Binder design against a NurA domain-containing protein: thirteen-residue faces, loops and charges, worked as problems

The target is a NurA domain-containing protein from Actinomycetes, possibly a single domain of it, and the binder is a 76-residue minibinder.

Target sequence: MFDADQIGQLRRLIGEQVEAGRAELDTLVEQTRGMKVTAIRPRVATSVALMASDGGNNKVAFNPFYLQVIRVVDSNGKELCLEVVSPLSDIAELGRRQFDESGSPRTALGRMMNDLGTQSLRELSPMMSGRSPSWVLVFRDLCEWATLYDLVCYRDYAADTLIVRDGLLRSKIFHGDLFVRMGERIYAAIERVRREDRRRIWLVGLAKKTQVLEYYRLAISLCGVFDNGVPCFSRVPETMLEKAYVWDEYTRDVSDDSRGEKPKFSIGSMYFVRFGPYSGDPIWTVDLMARQDGDAQAIFGYLQADAVAGFPIPFYPDCIQQADAFSRVADLDLDLIEDHLVDAIRDQVGGAKAPVVDALRLASDVAARRYE

Starting binder, the first template: DEEERRELIEYLFNEAFFLDDQIAHGNIDEEEFEGMIKYIEKLIPFLPPELQEKFERRIEKLRRLFERKRREEERR

A model of the two together, with the target as the first chain:
């Protein structure tokens, strides 16, 4: 606990830091004041199907063994992907398992890889080399992108459909321009369905918090640009993206003076949106597919209708909250996976030592239940 | 050499961007977060001095973001 003299000194030091940063804050406010905010026109959600997908990352451990369960589901609880991996998994074999012996893809990830011209996870993503400890997380993200790709490119819809990803339409995990090429294939599929089946598919990425929004949050509040008493949205100008994404941290971003060439990690156009009616209601970040900007009013109208019924987070689309809830592996299912892990350990240890493994499992269960 | 250094710099920016994204979505636990941070920290000394300071500040911001996100999830 700080005493009175320490509190006084702390207040002075804080005041000095705030004053030193005032010019930067003024710059952010000026940029924010230039935003053009549009009221959302209400929509009836019953004319459009909403679908979301989200991946869960569940861990099952019996030291020193760890398994990560990667499960991707849609907003109706349908399982789209299930993978079980560990940091010790053979990445090359993991990639081969996406294809059958004839070289035909077996999974959503295999289909996306095949369409992008590779059968190697390492060729799909340099972060899948195993050099980085992040490769398991990268693999989960690749599975999530692959199921999203599959939902757009390989699923038939009976109605106009708005597909919502938990996360922006931006990624730096893909090698070279593969992420942008994936986006081109997604858009081509959307256009084919529109022309041939007369159905609309919209794709959005939605985030509760983003680097850009957090950087500008105080400026937005001080400027009051979203204080208009209605649900509303605004396209985030490129200058705000460039400022907040710390473009100066990428040595290649200086070459973006090359006449509008964009970084190869985004297929979206970023918006700030408030689905609630009051200025105190949350502002979220949404990426629309860049070529679907012309549909912004319709998209945000349908999202707003869903967000009104959102739970547990009010004024956040309900479909993505349902997908998140379904993506979690229940404790009972984790117990079953743990039991299979223990059985596999028991088999590897051998018959004479199997009772030791069984005794450790039983003692752990009894101790846990005693104190629950 | 210079090409290897440039590739390292670009790779580390991609790792930091990925880490920020994973924290924002609640898709990373403490063990995974600390492992990635330690990996980045090992490589900082090989960067030019001006980038070393930028990455050190970036790591500090990522730690604050992770702690805030973890507290928010505990309150649910």
């Amino acid at each position: 606990m700080f005493d009175a003299d320490q509190i006084g000194q702390l207040r002075r030091l804080i005041g000095e830091q705030v004053e030193a940063g005032r010019a930067e804050l003024d710059t952010l406010v000026e940029q924010t004041r230039g935003m053009k905010v549009t009221a959302i026109r209400p929509r009836v959600a019953t004319s459009v199907a909403l679908m979301a997908s989200d991946g869960g990352n569940n861990k099952v451990a019996f030291n020193p063994f760890y398994l990560q369960v990667i499960r991707v589901v849609d907003s109706n609880g349908k399982e789209l992907c299930l993978e079980v991996v560990s940091p010790l998994s053979d990445i090359a074999e993991l990639g081969r398992r996406q294809f059958d012996e004839s070289g035909s893809p077996r999974t959503a990830l295999g289909r996306m890889m095949n369409d992008l011209g590779t059968q190697s996870l390492r060729e799909l993503s340099p972060m899948m080399s195993g050099r980085s400890p992040s490769w398991v997380l990268v693999f989960r993200d690749l599975c999530e992108w692959a199921t999203l790709y599959d939902l757009v490119c390989y699923r038939d819809y009976a109605a106009d459909t708005l597909i919502v990803r938990d996360g922006l339409l931006r990624s730096k995990i893909f090698h070279g321009d593969l992420f942008v090429r994936m986006g081109e294939r997604i858009y081509a599929a959307i256009e084919r369905v529109r022309r041939e089946d007369r159905r609309r598919i919209w794709l959005v990425g939605l985030a509760k918090k983003t680097q850009v929004l957090e950087y500008y949050r105080l400026a937005i509040s001080l400027c009051g640009v979203f204080d208009n008493g209605v649900p509303c949205f605004s396209r985030v100008p490129e200058t705000m993206l460039e400022k907040a994404y710390v473009w100066d941290e990428y040595t290649r971003d200086v070459s973006d003076d090359s006449r509008g060439e964009k970084p190869k990690f985004s297929i979206g156009s970023m918006y700030f949106v408030r689905f609630g009616p009051y200025s105190g209601d949350p502002i979220w970040t949404v990426d629309l597919m860049a070529r679907q900007d012309g549909d912004a009013q319709a998209i945000f109208g349908y999202l707003q209708a869903d967000a009104v019924a959102g739970f547990p987070i009010p004024f956040y689309p309900d479909c993505i909250q349902q997908a998140d809830a379904f993506s979690r592996v229940a404790d009972l299912d984790l117990d079953l996976i743990e039991d299979h892990l223990v059985d596999a350990i028991r088999d590897q240890v051998g018959g004479a030592k199997a009772p030791v493994v069984d005794a450790l499992r039983l003692a752990s269960d009894v101790a846990a239940r005693r104190y629950e | 050499d210079e090409e290897e250094r440039r590739e390292l710099i670009e790779y580390l920016f991609n790792e930091a961007f990925f880490l920020d994204d994973q924290i924002a979505h609640g898709n990373i636990d403490e063990e995974e977060f600390e492992g990635m941070i330690k990996y980045i920290e090992k490589l900082i000394p090989f960067l030019p001095p001006e980038l070393q300071e930028k990455f050190e500040r970036r790591i500090e911001k990522l730690r604050r973001l992770f702690e805030r996100k973890r507290r928010e999830e505990e309150r649910r």

Every structure and every change in binding below comes from computation; nothing has been measured in the lab.

Step 1. Problem: Characterise the effect of K61E, on the binder's helix 3, on binding to the target. Solution: Binding is predicted to improve, so K61E joins the template. The mutation swaps a positive side chain for a negative one, yet neither Lys61 nor Glu61 holds a steady contact with the target. The only change noted is elsewhere: the binder's Lys69 now lies close to the target's Lys209, a pairing of like charges that should not help. The contacts therefore do not explain the gain.

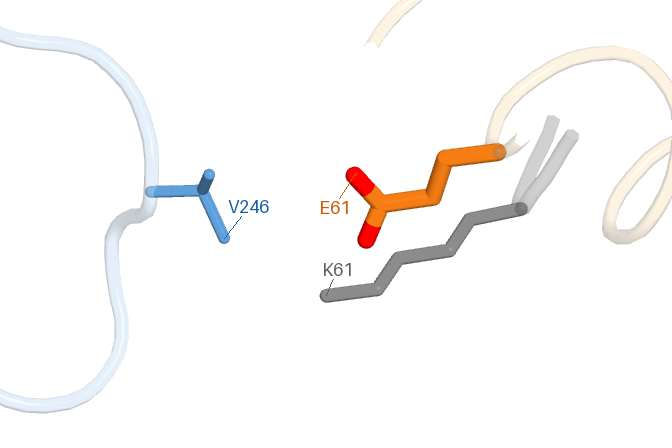
Close-up of K61E, with the old side chain in gray, the new one in orange and the target's Val246 in blue. Each close-up shows one of several predicted models, with close polar atoms joined by dashes; the text goes by what most predictions agree on, which may be fewer bonds.

Step 2. Problem: Imagine a version of this binder that differs from the template only by F17R + Y39F, the first on helix 1 and the second on helix 2. How would its affinity for the target compare? Solution: Lower predicted affinity than the template, which stays as it was. Phe17 packs on the target's Lys172 and Tyr250; Arg17 keeps Lys172, trades Tyr250 for Tyr245 and adds a hydrogen bond to Gln211. Tyr39 packs on the target's Arg131, Ser132 and Pro133, and Phe39 loses Pro133. One plausible cost is the positive charge that Arg17 brings up against Lys172, but the two mutations are not tested apart.

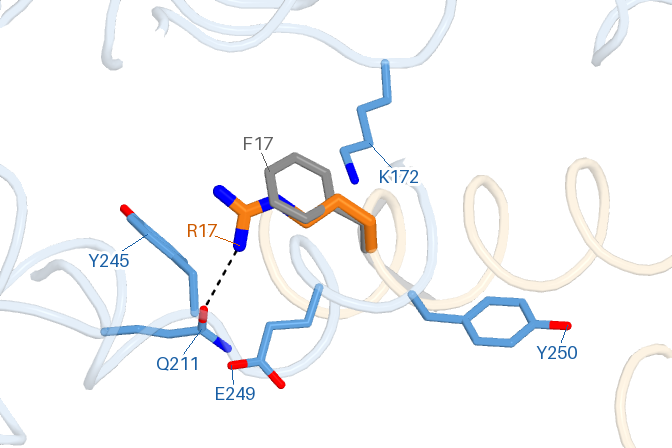
Close-up of F17R, with the target's Lys172, Gln211, Tyr245, Glu249 and Tyr250.

Step 3. Problem: State whether M36V, on helix 2, is favourable or unfavourable for binding. Solution: Favourable, by prediction, and Val36 enters the template. Met36 packs on the target's Ser134 alone, whereas Val36 packs on both Pro133 and Ser134. The binder's Asn27, in the loop between helices 1 and 2, also comes to pack on the target's Arg140. A compact hydrophobic side chain probably suits this small patch beside a proline better than a long, flexible one.

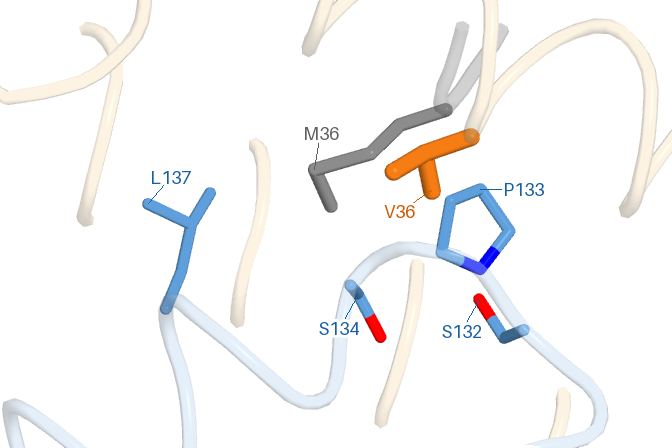
Close-up of M36V, with the target's Ser132, Pro133, Ser134 and Leu137.

Step 4. Problem: I would like to ask, if you don't mind, whether Y39E, on helix 2, is bad news for the binding of the binder. Solution: Yes, it is predicted to be bad news, and Tyr39 stays. Tyr39 packs on the target's Arg131, Ser132 and Pro133; Glu39 keeps only Ser132. Nearby, the binder's Glu15 loses its hydrogen bond to Ser132 and Phe13 gives up Trp247, while Tyr11 gains packing on Arg131 and Phe13 on Thr251. A negative charge near Arg131 might look attractive, but Glu39 forms no salt bridge there, and the lost aromatic packing probably matters more.

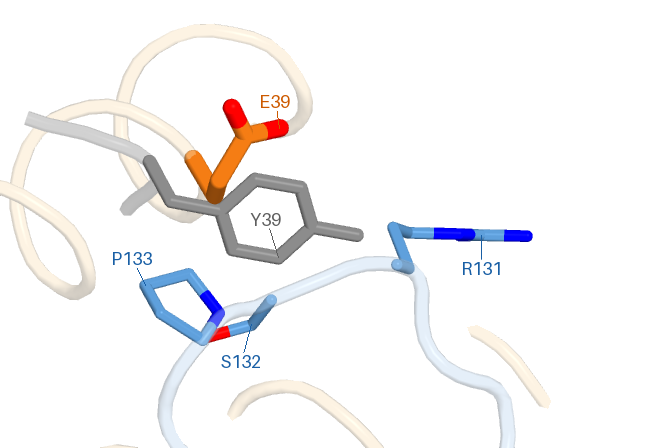
Close-up of Y39E, with the target's Arg131, Ser132 and Pro133.

Step 5. Problem: Can I order Y39D, at the same helix 2 position, without worrying about losing binding? Solution: No, binding is predicted to drop, and by a large margin, so the template is unchanged. Asp39 makes a hydrogen bond to the target's Ser132 and packs on it, but the contacts with Arg131 and Pro133 are gone. Its neighbours loosen too: Val36 loses Pro133 and Asn27 loses Arg140. New packing by Tyr11 on Arg131, Phe13 on Val254 and Asn14 on Met127 does not make up for this. The likely reason is that a short, charged side chain cannot replace the broad ring of Tyr39.

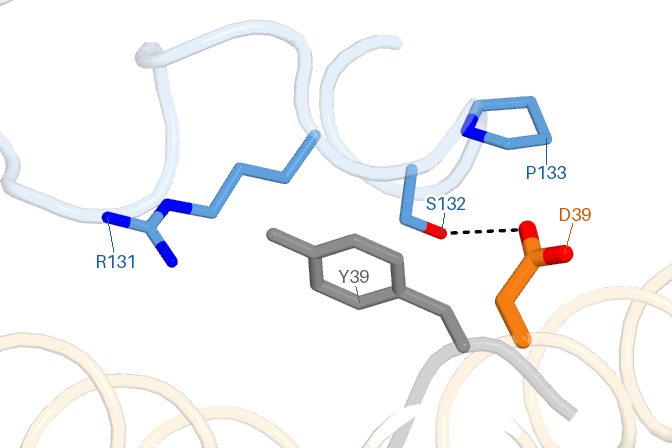
Close-up of Y39D, with the target's Arg131, Ser132 and Pro133.

Step 6. Problem: Characterise the effect of Y11F + E15L + Q22E + F55P on binding to the target; the first three lie on helix 1 and the last on helix 3. Solution: Binding is predicted to suffer badly, and none of the four is kept. Position 11 packs on the target's Met127 before and after. Glu15 packs on Met127 and hydrogen-bonds to Ser132 and Ser134; Leu15 keeps only the packing. Gln22 hydrogen-bonds to Arg140 and Asp141, while Glu22 forms a salt bridge with Arg140 but sets a like charge near Asp141. Pro55 packs on Trp247, which Phe55 only grazes. Proline tends to disturb a helix, which may contribute, but with four mutations together no single one can be blamed.

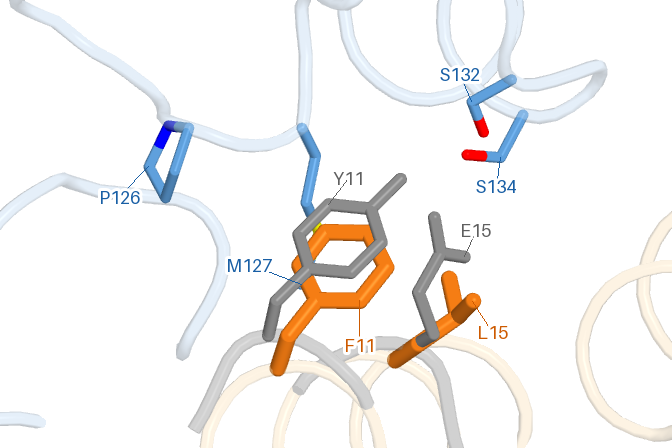
Close-up of E15L and Y11F, with the target's Pro126, Met127, Ser132 and Ser134.

Step 7. Problem: Imagine a version of this binder that differs from the template only by A24S, on helix 1. How would its affinity for the target compare? Solution: Comparable predicted affinity, roughly unchanged, and the template keeps Ala24. Ala24 has only a glancing contact with the target's Lys209, and Ser24 has no steady one. Phe13 also loses its packing on Trp247. Exchanging one small side chain for another probably changes little where so little contact exists.

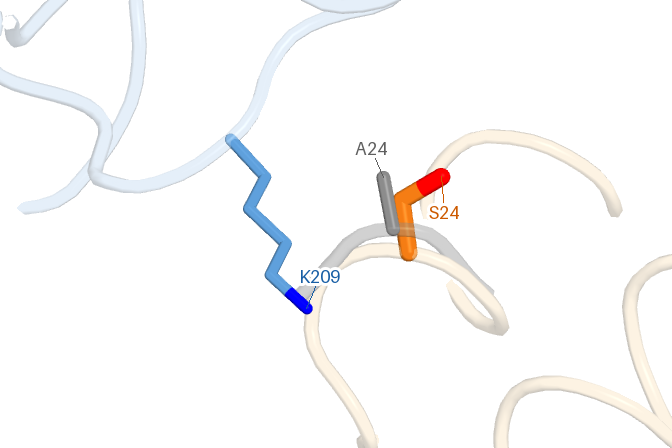
Close-up of A24S, with the target's Lys209.

Step 8. Problem: State whether E15S + E72D, on helices 1 and 3, is favourable or unfavourable for binding. Solution: Unfavourable, by prediction; both glutamates stay in the template. Glu15 packs on the target's Met127 and hydrogen-bonds to Ser132 and Ser134, whereas Ser15 merely grazes Met127. Glu72 forms a salt bridge with Lys209, which the shorter Asp72 reduces to a slight contact. The binder also settles in a somewhat different position, with Tyr11 gaining a hydrogen bond to Ser132 and Gln22 losing one to Asp141. Both replacements are shorter, which probably costs reach, though their separate shares are unknown.

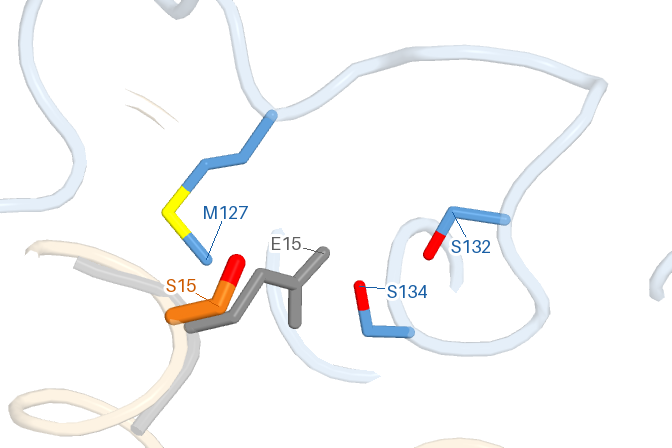
Close-up of E15S, with the target's Met127, Ser132 and Ser134.

Step 9. Problem: I would like to ask, if you don't mind, whether I9A + F13H, both on helix 1, is bad news for the binding of the binder. Solution: No, it is predicted to be good news, and both mutations enter the template. Position 9 has no steady contact with the target in either form. Phe13 packs on the target's Trp247 and Tyr250; His13 instead packs on Lys172 and Glu249 and hydrogen-bonds to Lys172. Gln22 loses its hydrogen bond to Asp141. A ring that can also hydrogen-bond plausibly suits this mixed aromatic and charged surface, but the pair is only tested together.

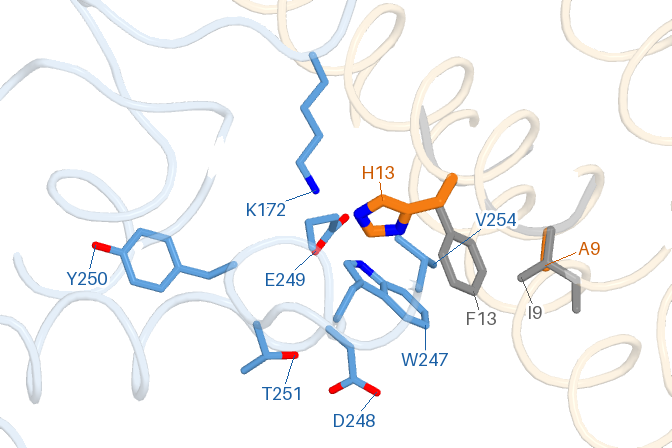
Close-up of F13H and I9A, with the target's Lys172, Trp247, Asp248, Glu249, Tyr250, Thr251 and Val254.

Step 10. Problem: Can I order R6K, near the start of helix 1, without worrying about losing binding? Solution: Yes, binding is predicted to hold steady, though with no gain the template keeps Arg6. Arg6 only grazes the target's Val254 and Ser255, and Lys6 has no steady contact. Elsewhere, His13 and Phe55 gain packing on Trp247 while Phe17 loses Phe265. The positive charge is preserved at a position that touches little, which fits the flat result.

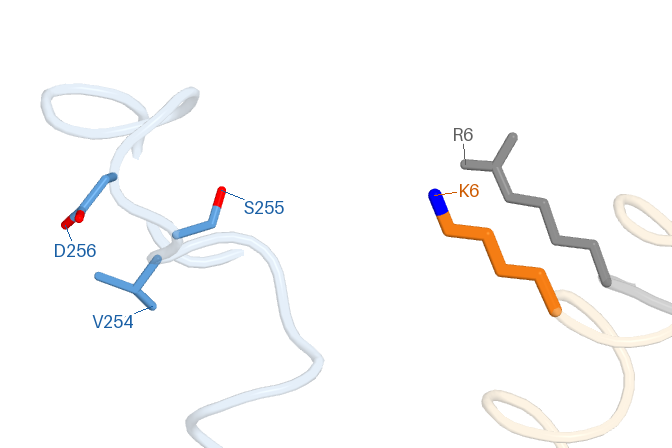
Close-up of R6K, with the target's Val254, Ser255 and Asp256.

Step 11. Problem: Characterise the effect of F17M, on helix 1, on binding to the target. Solution: Binding is predicted to suffer, and Phe17 stays. In the current template Phe17 packs on the target's Lys172, Glu249 and Phe265; Met17 keeps only Lys172. Asn14 also loses Lys172, and Phe18 exchanges Asp141 for Ser134, while Gln22 gains a hydrogen bond to Asp141. Met17 is still hydrophobic, so the loss probably reflects the missing aromatic ring.

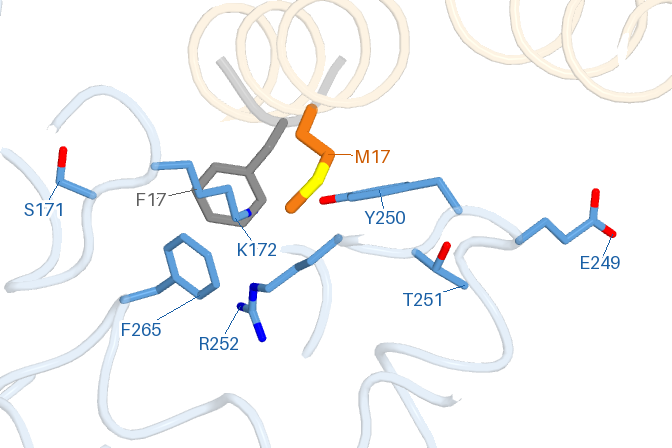
Close-up of F17M, with the target's Ser171, Lys172, Glu249, Tyr250, Thr251, Arg252 and Phe265.

Step 12. Problem: Imagine a version of this binder that differs from the template only by R57K + E61P, both on helix 3. How would its affinity for the target compare? Solution: Lower predicted affinity than the template, which keeps Arg57 and the Glu61 gained in step 1. Arg57 packs on the target's Trp247 and Lys57 does not; Glu61 grazes the same tryptophan and Pro61 does not. New contacts appear, with His13 on Tyr250, Lys54 on Glu249 and a hydrogen bond from Gln22 to Asp141, but they do not compensate. A proline within helix 3 may well disturb it, though the two mutations cannot be separated.

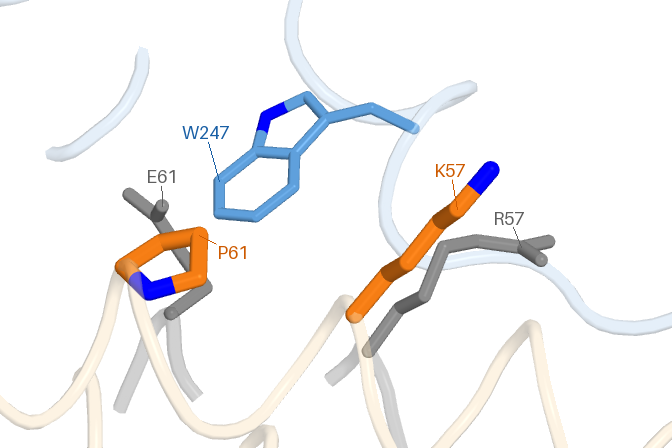
Close-up of E61P and R57K, with the target's Trp247.

Step 13. Problem: State whether D20H + A24L + R58Q + E74A is favourable or unfavourable for binding; the first two lie on helix 1, the others on helix 3. Solution: Favourable, by prediction, and all four enter the template. Asp20 only grazes the target's Gln211, while His20 packs on it and hydrogen-bonds to it. Leu24 packs on Lys209, Thr210 and Gln211, where Ala24 has just a slight contact with Lys209. Position 58 packs on Trp247 in both forms, and position 74 has no steady contact in either. The larger side chains at 20 and 24 probably fill space along the 209 to 211 loop, but the credit belongs to the set.

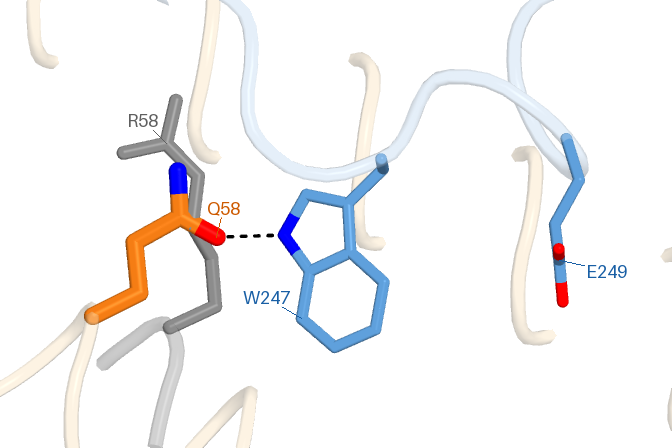
Close-up of R58Q, with the target's Trp247 and Glu249.

The best design overall is the template after step 13. It carries K61E, M36V, I9A, F13H, D20H, A24L, R58Q and E74A, and is predicted to bind far better than the starting binder.

Final binder sequence: DEEERRELAEYLHNEAFFLHDQILHGNIDEEEFEGVIKYIEKLIPFLPPELQEKFERQIEELRRLFERKRREEARR

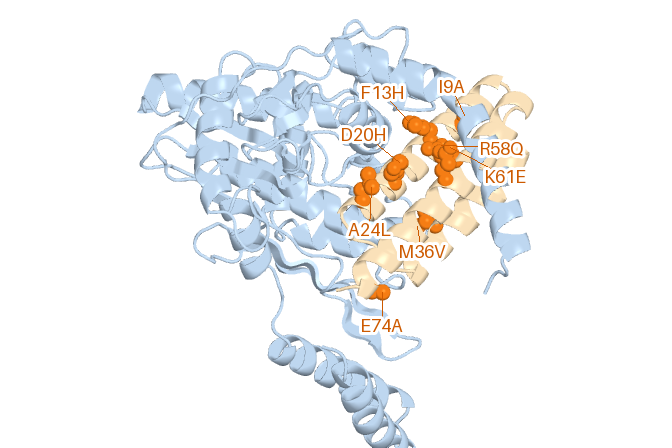
The whole final complex, with the target in pale blue, the binder in pale orange and the side chains that differ from the start as orange spheres.

What does this target want from a binder? The predictions favor a helix 1 that carries much of the interface. Position 17 wants an aromatic ring against the target's Lys172: methionine alone is predicted to be worse, and arginine fares worse too, though alongside Y39F. Position 15 appears to want glutamate, which reaches Ser132 and Ser134, although its replacements are only tested in company. Position 13 accepts histidine near Lys172 and Trp247, and positions 20 and 24 seem to welcome larger side chains facing Lys209, Thr210 and Gln211; serine at 24 changes nothing.

On helix 2, position 39 wants tyrosine over Arg131, Ser132 and Pro133. Acidic replacements are the clearest thing to avoid, with aspartate predicted to be much worse, and Phe39 remains unresolved. Position 36 favors a compact hydrophobic such as valine.

On helix 3, Glu72 in its salt bridge with Lys209 and Arg57 on Trp247 look worth keeping, while proline at 55 or 61 looks risky; all of this rests on combined mutations. Finally, K61E is a reminder that a predicted gain can come without any contact to explain it.